Q: The site on this ADF-H domain-containing protein from Cryptophyceae combines a helix, bearing both greasy and positively charged side chains, with neighbouring loops. How can a nanobody cover the grease while satisfying the charges and exposed backbone? Here are the sequences, each numbered sequentially rather than by an antibody scheme.

Target: MASGVGVADDCVSVFNDLKLKHSMKYIVYNMNDKMTEIQVMKTGGKEATYEEFLKELPENDCRYGVFDVEYTDPKTKASRNKIAFFIWCPDTAKVRTKMIFASSKDELKKRLVGIACEVQGSDAGDVALETVVDRLQQI

Starting nanobody: QVQLQESGGGLVQPGGSLRLSCAASGSDIRLYLMGWYRQPPGKQREWVATIFNDGTLWYADSVKGRFAISRDNAKNTVYLQMNDLKPEDTAVYYCNAFRLLEDSWGQGTQVTVSS

Predicted starting complex, target first:
Amino acid sequence: MASGVGVADDCVSVFNDLKLKHSMKYIVYNMNDKMTEIQVMKTGGKEATYEEFLKELPENDCRYGVFDVEYTDPKTKASRNKIAFFIWCPDTAKVRTKMIFASSKDELKKRLVGIACEVQGSDAGDVALETVVDRLQQI
Amino acid sequence: QVQLQESGGGLVQPGGSLRLSCAASGSDIRLYLMGWYRQPPGKQREWVATIFNDGTLWYADSVKGRFAISRDNAKNTVYLQMNDLKPEDTAVYYCNAFRLLEDSWGQGTQVTVSS
């Protein structure tokens, strides 16, 4: 809307496979070379780890991501899974790239039904697993 | 096609304040990421501040706490309130409207901070 960046059809279909078929642990999204469309960049299979996902978040560029986070519910002590959405915009990324990702976020996110929380990350501390789990345990 | 006209520049002493205005015409500023850039003498144009469609505000580190971007949708105008001005803030200040991966620029307004 604000940026005019589109969303490729497979962004939503791959997400629905993650959500409904439990076929993968994460999706990483980037933009095409011309910055006109959000696209699926990479997926992680059912056995992918959070550490593997973090390796897809580059030091000097932006990404979106989703991860199916497993955690212990502090009230019930039960294992829970919730899908977290990530917008990764590190300080060393180009300012224009960060603006385009920030302004395009809602266009992608509104099509990904079932996101439990959004994590905004600019450094490793922002996306550390314990930080994400803490947020999921509170709501 | 949006057209942008800056105003409010001038000569000011260190520690002083100025408010820049960017009057837009030809399109509604709510459709754009609106921002301020500046070009210091002999240097490349650098980003200063952005106001997003949803009202989110971003600032360059060099101006955080001193500058404030705002907009008045009814007047189709964006502002840059500049406080605690320093000689390093001397530059031509440009308004920018960004939409559909394209930039529109104003002609610029000179700000000079000197004793």

A: Initially, the binder's Trp47, Phe52 and Trp58 surround target Met99 on the helix. Binder Tyr37 and Asp103 engage target Arg96, while CDR3 also reaches the target's N-terminal loop. Every structure and outcome here is a computed prediction, not a laboratory measurement. Each design is compared with the incumbent, the best so far.

Q: What do L31Y, N96S and D103Y together do to binding?

A: They weaken predicted binding greatly, leaving no reliable pose. Binder Leu31 and Asn96 only graze the target, but Asp103 in CDR3 forms a salt bridge with target Arg96. Losing that charge is a plausible cause, though the mutations cannot be separated.

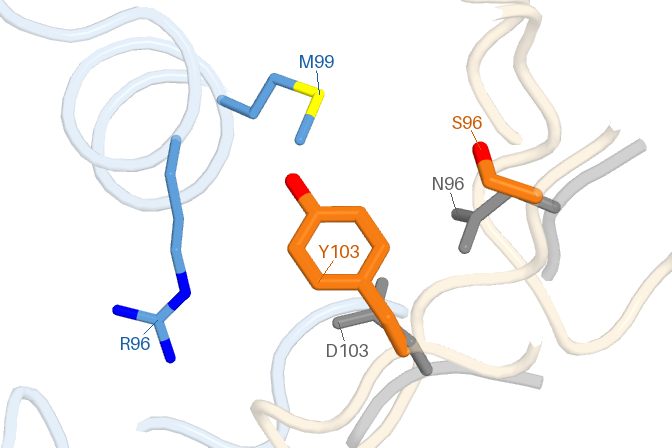
D103Y and N96S near target Arg96 and Met99, with old side chains gray, new ones orange and target residues blue. Here and below, any dashes link polar atoms that lie close in one sampled model; only those that persist from model to model count as bonds in the text.

Q: With L100E, L101G and D103L, would the binder hold on more firmly?

A: No, far less firmly in the prediction. The incumbent's two CDR3 leucines make backbone hydrogen bonds with target Ser3, and Leu101 rests against target Thr36. The mutations remove both leucines and the salt bridge at once, and no dependable pose remains.

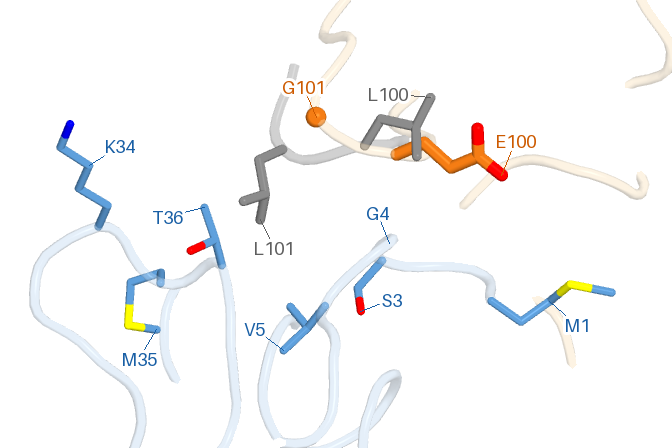
L101G and L100E overlaid on the incumbent's pose, near target Ser3 and Thr36.

Q: Is binding worse or better with F52I and D103L?

A: Much worse, as modelled, with no clear placement. In the incumbent, Phe52 of CDR2 covers target Met99, Ala102 and Ser103. This design gives up both that ring and the charge facing target Arg96, so either loss could matter.

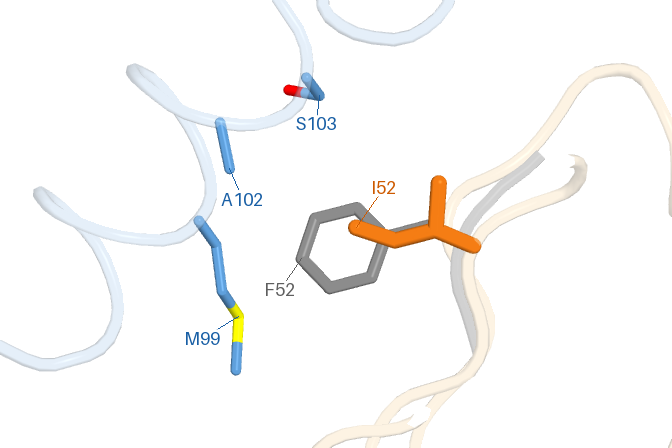
F52I overlaid on the incumbent's pose, beside target Met99, Ala102 and Ser103.

Q: Can D103E alone out-bind the incumbent?

A: No, it is predicted to fall far short, without a trustworthy pose. Glutamate keeps the negative charge but is one carbon longer. The salt bridge to target Arg96 therefore seems to depend on aspartate's reach as well as its charge.

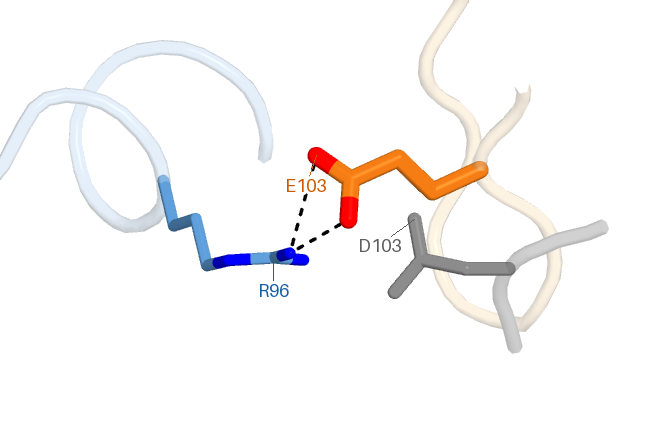
D103E beside target Arg96.

Q: Is binding enhanced by F98Q?

A: No, computed binding is sharply diminished and the pose becomes uncertain. Phe98 in CDR3 lies against target Arg96 and Ile100. A flat ring suits an arginine and a hydrocarbon neighbour, and a flexible polar amide probably cannot replace it.

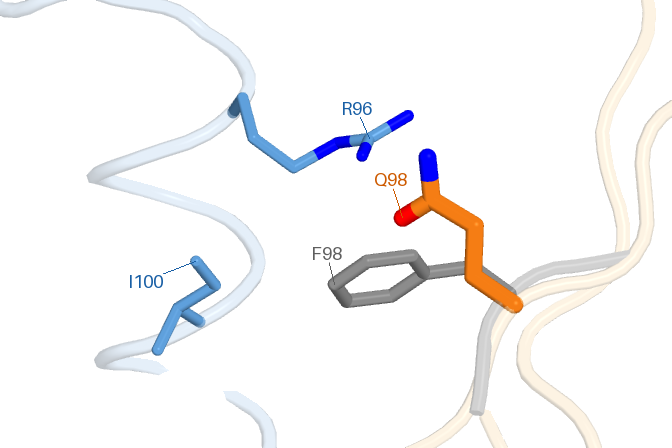
F98Q overlaid on the incumbent's pose, near target Arg96 and Ile100.

Q: What do F98P and L101I do to binding?

A: They weaken it severely in the prediction, which finds no convincing arrangement. Proline removes the same ring and constrains the backbone. Isoleucine changes the shape of the binder residue meeting target Ser3 and Thr36, but its share is unknown.

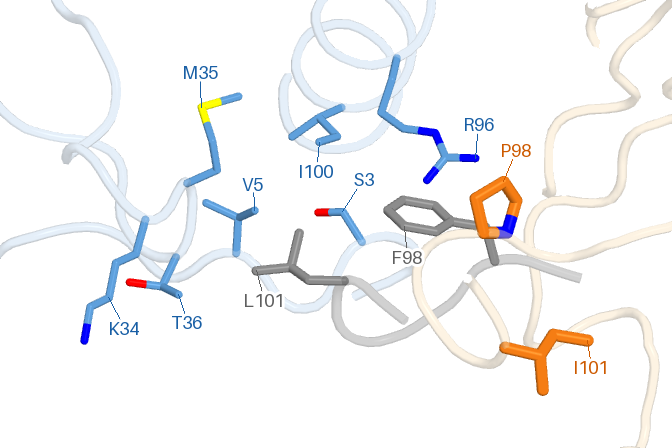
L101I and F98P overlaid on the incumbent's pose, near target Ser3, Thr36, Arg96 and Ile100.

Q: Would F52I by itself give a firmer hold?

A: No, the predicted hold is weaker. Isoleucine keeps target Ala102 and Ser103 but loses Met99. Binder Thr50 picks up Met99 and Asn53 hydrogen-bonds to the target's Ser103 backbone, while binder Leu101 lets go of target Ser3 and Thr36. The gains apparently do not cover the losses.

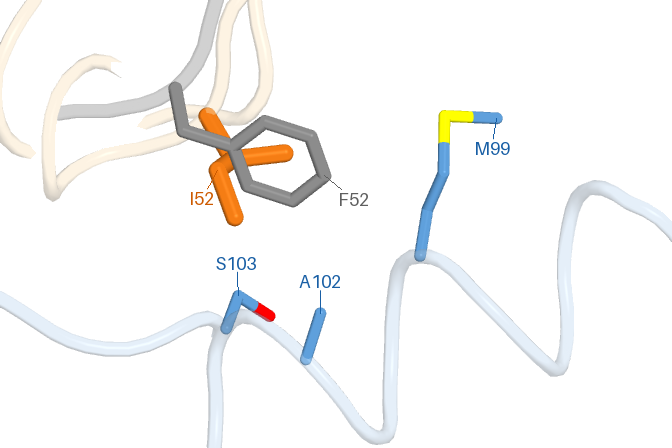
F52I beside target Met99, Ala102 and Ser103.

Q: Is binding worse or better with L100I?

A: Better, by prediction, making this the incumbent. The CDR3 isoleucine keeps the backbone hydrogen bond to target Ser3 and adds packing against Ser3, Gly4, Val5 and Thr36. Binder Thr50 gains target Met99, although Phe52 loses Ala102 and Leu101 loses its Ser3 bond and Thr36 packing. A closer fit against the target's loops may explain the gain.

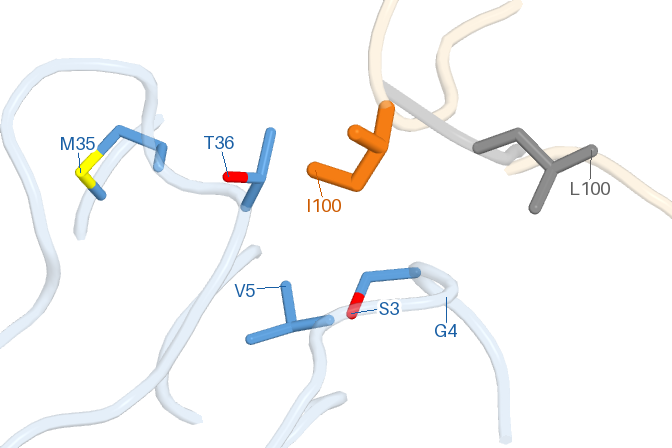
L100I among target Ser3, Gly4, Val5 and Thr36.

Q: Can F52L out-bind this incumbent?

A: No, it falls far short in the modelling, with no settled pose. Binder Phe52 spans target Met99 and Ser103. Leucine is also hydrophobic but smaller, and with these particular neighbours it may leave the helix too exposed.

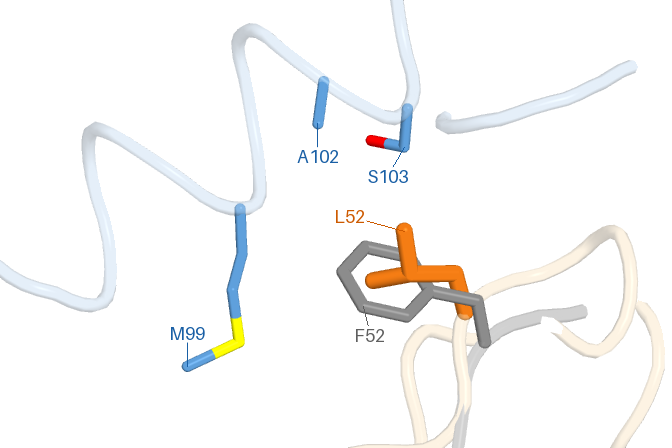
F52L beside target Met99, Ala102 and Ser103.

Q: Is binding enhanced by L33V, F52Y and L101N?

A: No, it is expected to be greatly diminished, and no reliable pose emerges. Leu33 in CDR1 only brushes target Met99 and Ser103, as binder Leu101 does Thr36. Shrinking one, making the other polar and adding a hydroxyl to binder Phe52 could each contribute.

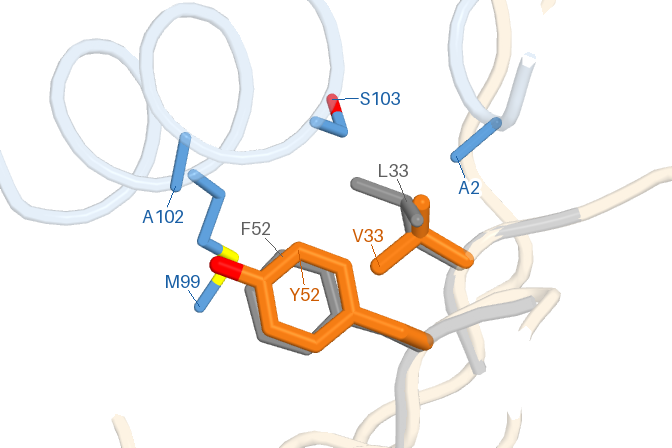
F52Y and L33V overlaid on the incumbent's pose, near target Met99 and Ser103.

Q: What does L33F do to binding?

A: It strengthens predicted binding and is carried forward. Phenylalanine sits against target Met99 and Ser103, which leucine hardly reaches, so it probably fills a gap. Binder Leu101 regains target Thr36, while binder Ile100 loses its hydrogen bond and packing with target Ser3.

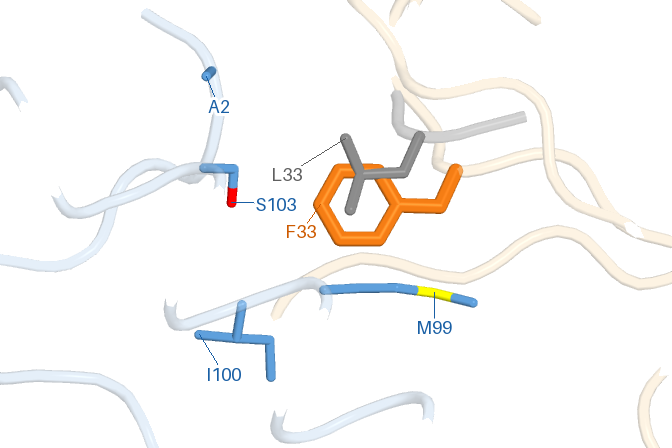
L33F near target Met99, Ile100 and Ser103.

Q: Would the binder hold more firmly with T50D?

A: No, far less firmly as computed, with no credible placement. Thr50 in CDR2 touches target Met99. Burying a carboxylate against methionine likely costs water contacts that this nonpolar side chain cannot repay.

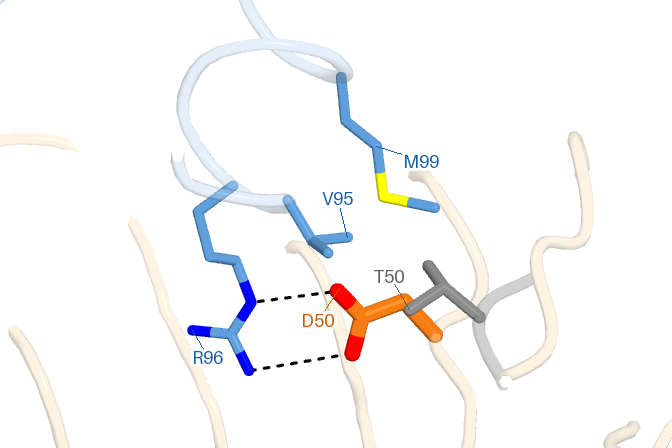
T50D near target Val95, Arg96 and Met99.

Q: Is binding worse or better with F98T?

A: Far worse in the prediction, again without a dependable pose. Threonine is probably too small to cover target Arg96 and Ile100. Together with the glutamine result, this suggests a need for a broad nonpolar face.

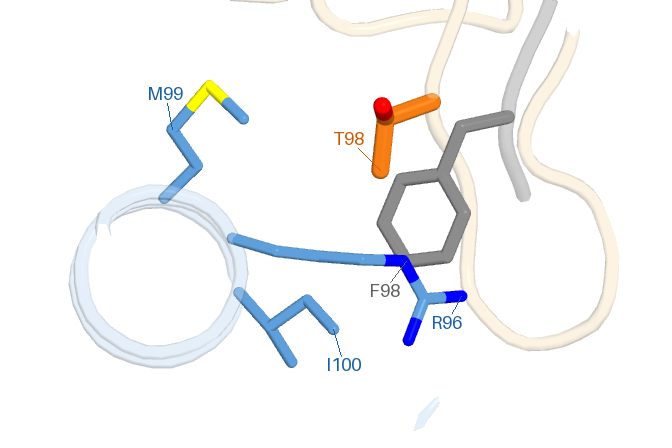
F98T near target Arg96, Met99 and Ile100.

Q: Can L31I, F52L and N53V together out-bind the incumbent?

A: Yes, they are predicted to, and all three are kept. Binder position 31 makes no stable contact either way, and Leu52 keeps target Met99 but loses Ser103. Position 53 trades its hydrogen bond and packing at target Ala2 for a backbone bond and packing at Met1. Binder Phe33 gains target Ile100, and Leu101 gains target Lys34. Since F52L alone fares badly earlier, its effect seems to depend on neighbours, perhaps Phe33 or Val53.

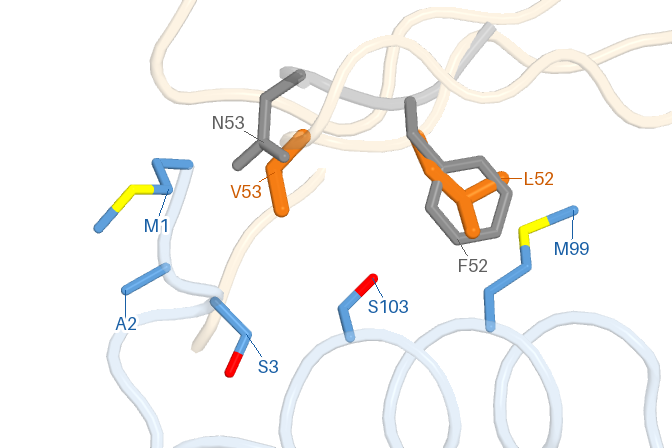
N53V and F52L near target Met1, Ala2, Met99 and Ser103.

Q: Is binding enhanced by L52F, V53Q and D54I?

A: No, modelled binding is essentially unaltered, so the incumbent stays. Within CDR2, Phe52 recovers target Ser103 and Ile54 settles against target Met1, but Gln53 lacks valine's bond and packing there. These changes may cancel.

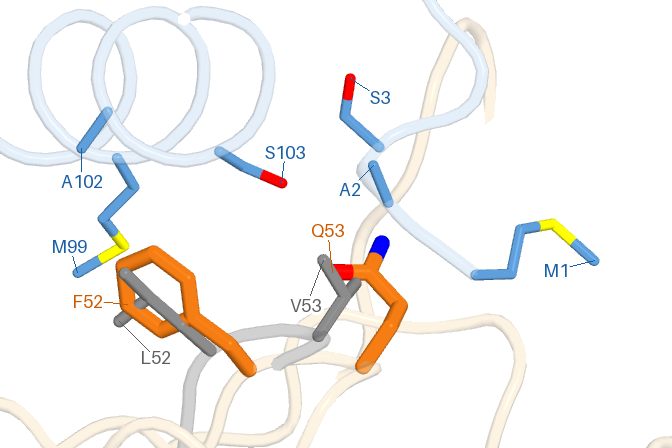
V53Q and L52F near target Met1, Met99 and Ser103.

Q: What does F33T do to binding?

A: It weakens predicted binding greatly. Threonine keeps target Met99 and hydrogen-bonds to Ser103, but no longer reaches target Ile100. Binder Ile100 regains its backbone bond to target Ser3, while Leu101 loses target Lys34. The added hydrogen bonds appear to be poor compensation for the ring's bulk.

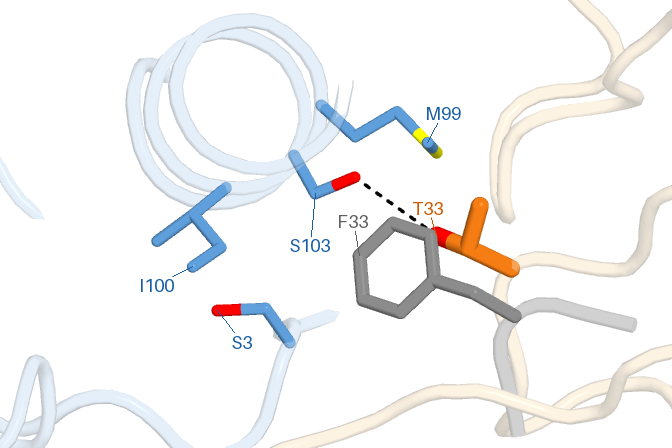
F33T near target Ser3, Met99, Ile100 and Ser103.

Q: With D54V and I100L, would the binder hold more firmly?

A: Yes, more firmly by prediction, and both are kept. Binder Asp54 only grazes target Met1, whereas valine rests on target Ser103. Binder Leu100 keeps isoleucine's contacts with target Gly4, Val5 and Thr36. Binder Phe33 gains target Ser3 and binder Arg99 bonds to the target's Ala2 backbone, though Tyr37 loses its bond to target Arg96. Valine's packing may help, but neither mutation is isolated.

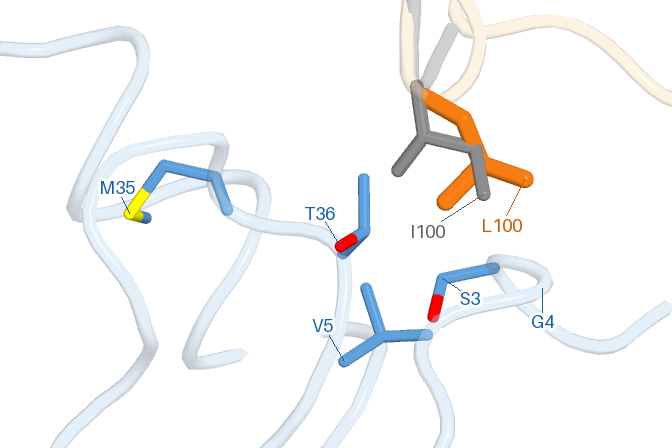
I100L among target Ser3, Gly4, Val5 and Thr36.

Q: Which design is best overall?

A: This last one, predicted to bind far better than the start, with a confidently modelled interface. It carries L31I, L33F, F52L, N53V and D54V, with position 100 back to leucine.

Final nanobody: QVQLQESGGGLVQPGGSLRLSCAASGSDIRIYFMGWYRQPPGKQREWVATILVVGTLWYADSVKGRFAISRDNAKNTVYLQMNDLKPEDTAVYYCNAFRLLEDSWGQGTQVTVSS

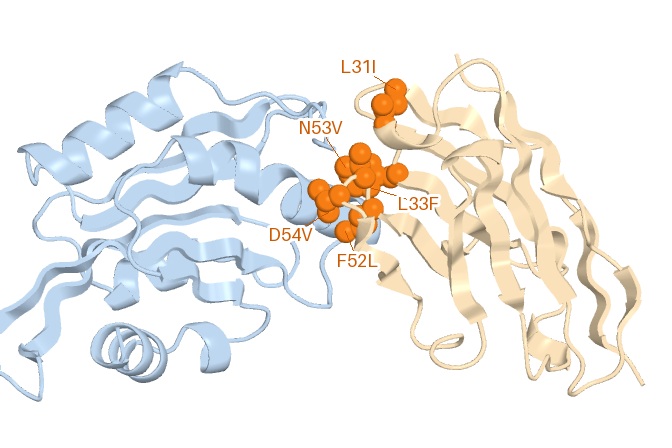
The final complex, with the target pale blue, the binder pale orange and side chains that differ from the start as orange spheres.

Q: What does this target want from a binder?

A: The predictions favor a mostly nonpolar cover for target Met99, built from binder Phe33, Trp47, Thr50, Leu52, Trp58 and Phe98. At target Arg96 they favor aspartate at binder position 103 and phenylalanine at 98, with binder Asn96 adding a hydrogen bond.

Against the target's loops, they favor leucine or isoleucine at binder position 100, alongside Leu101. Valines at 53 and 54 suit the N-terminus and target Ser103, though neither is tested alone, and the best hydrophobic residue at 52 depends on its neighbours.

They disfavor a negative charge at binder position 50, small or polar replacements for the rings at 33 and 98, and lengthening Asp103 even with its charge intact.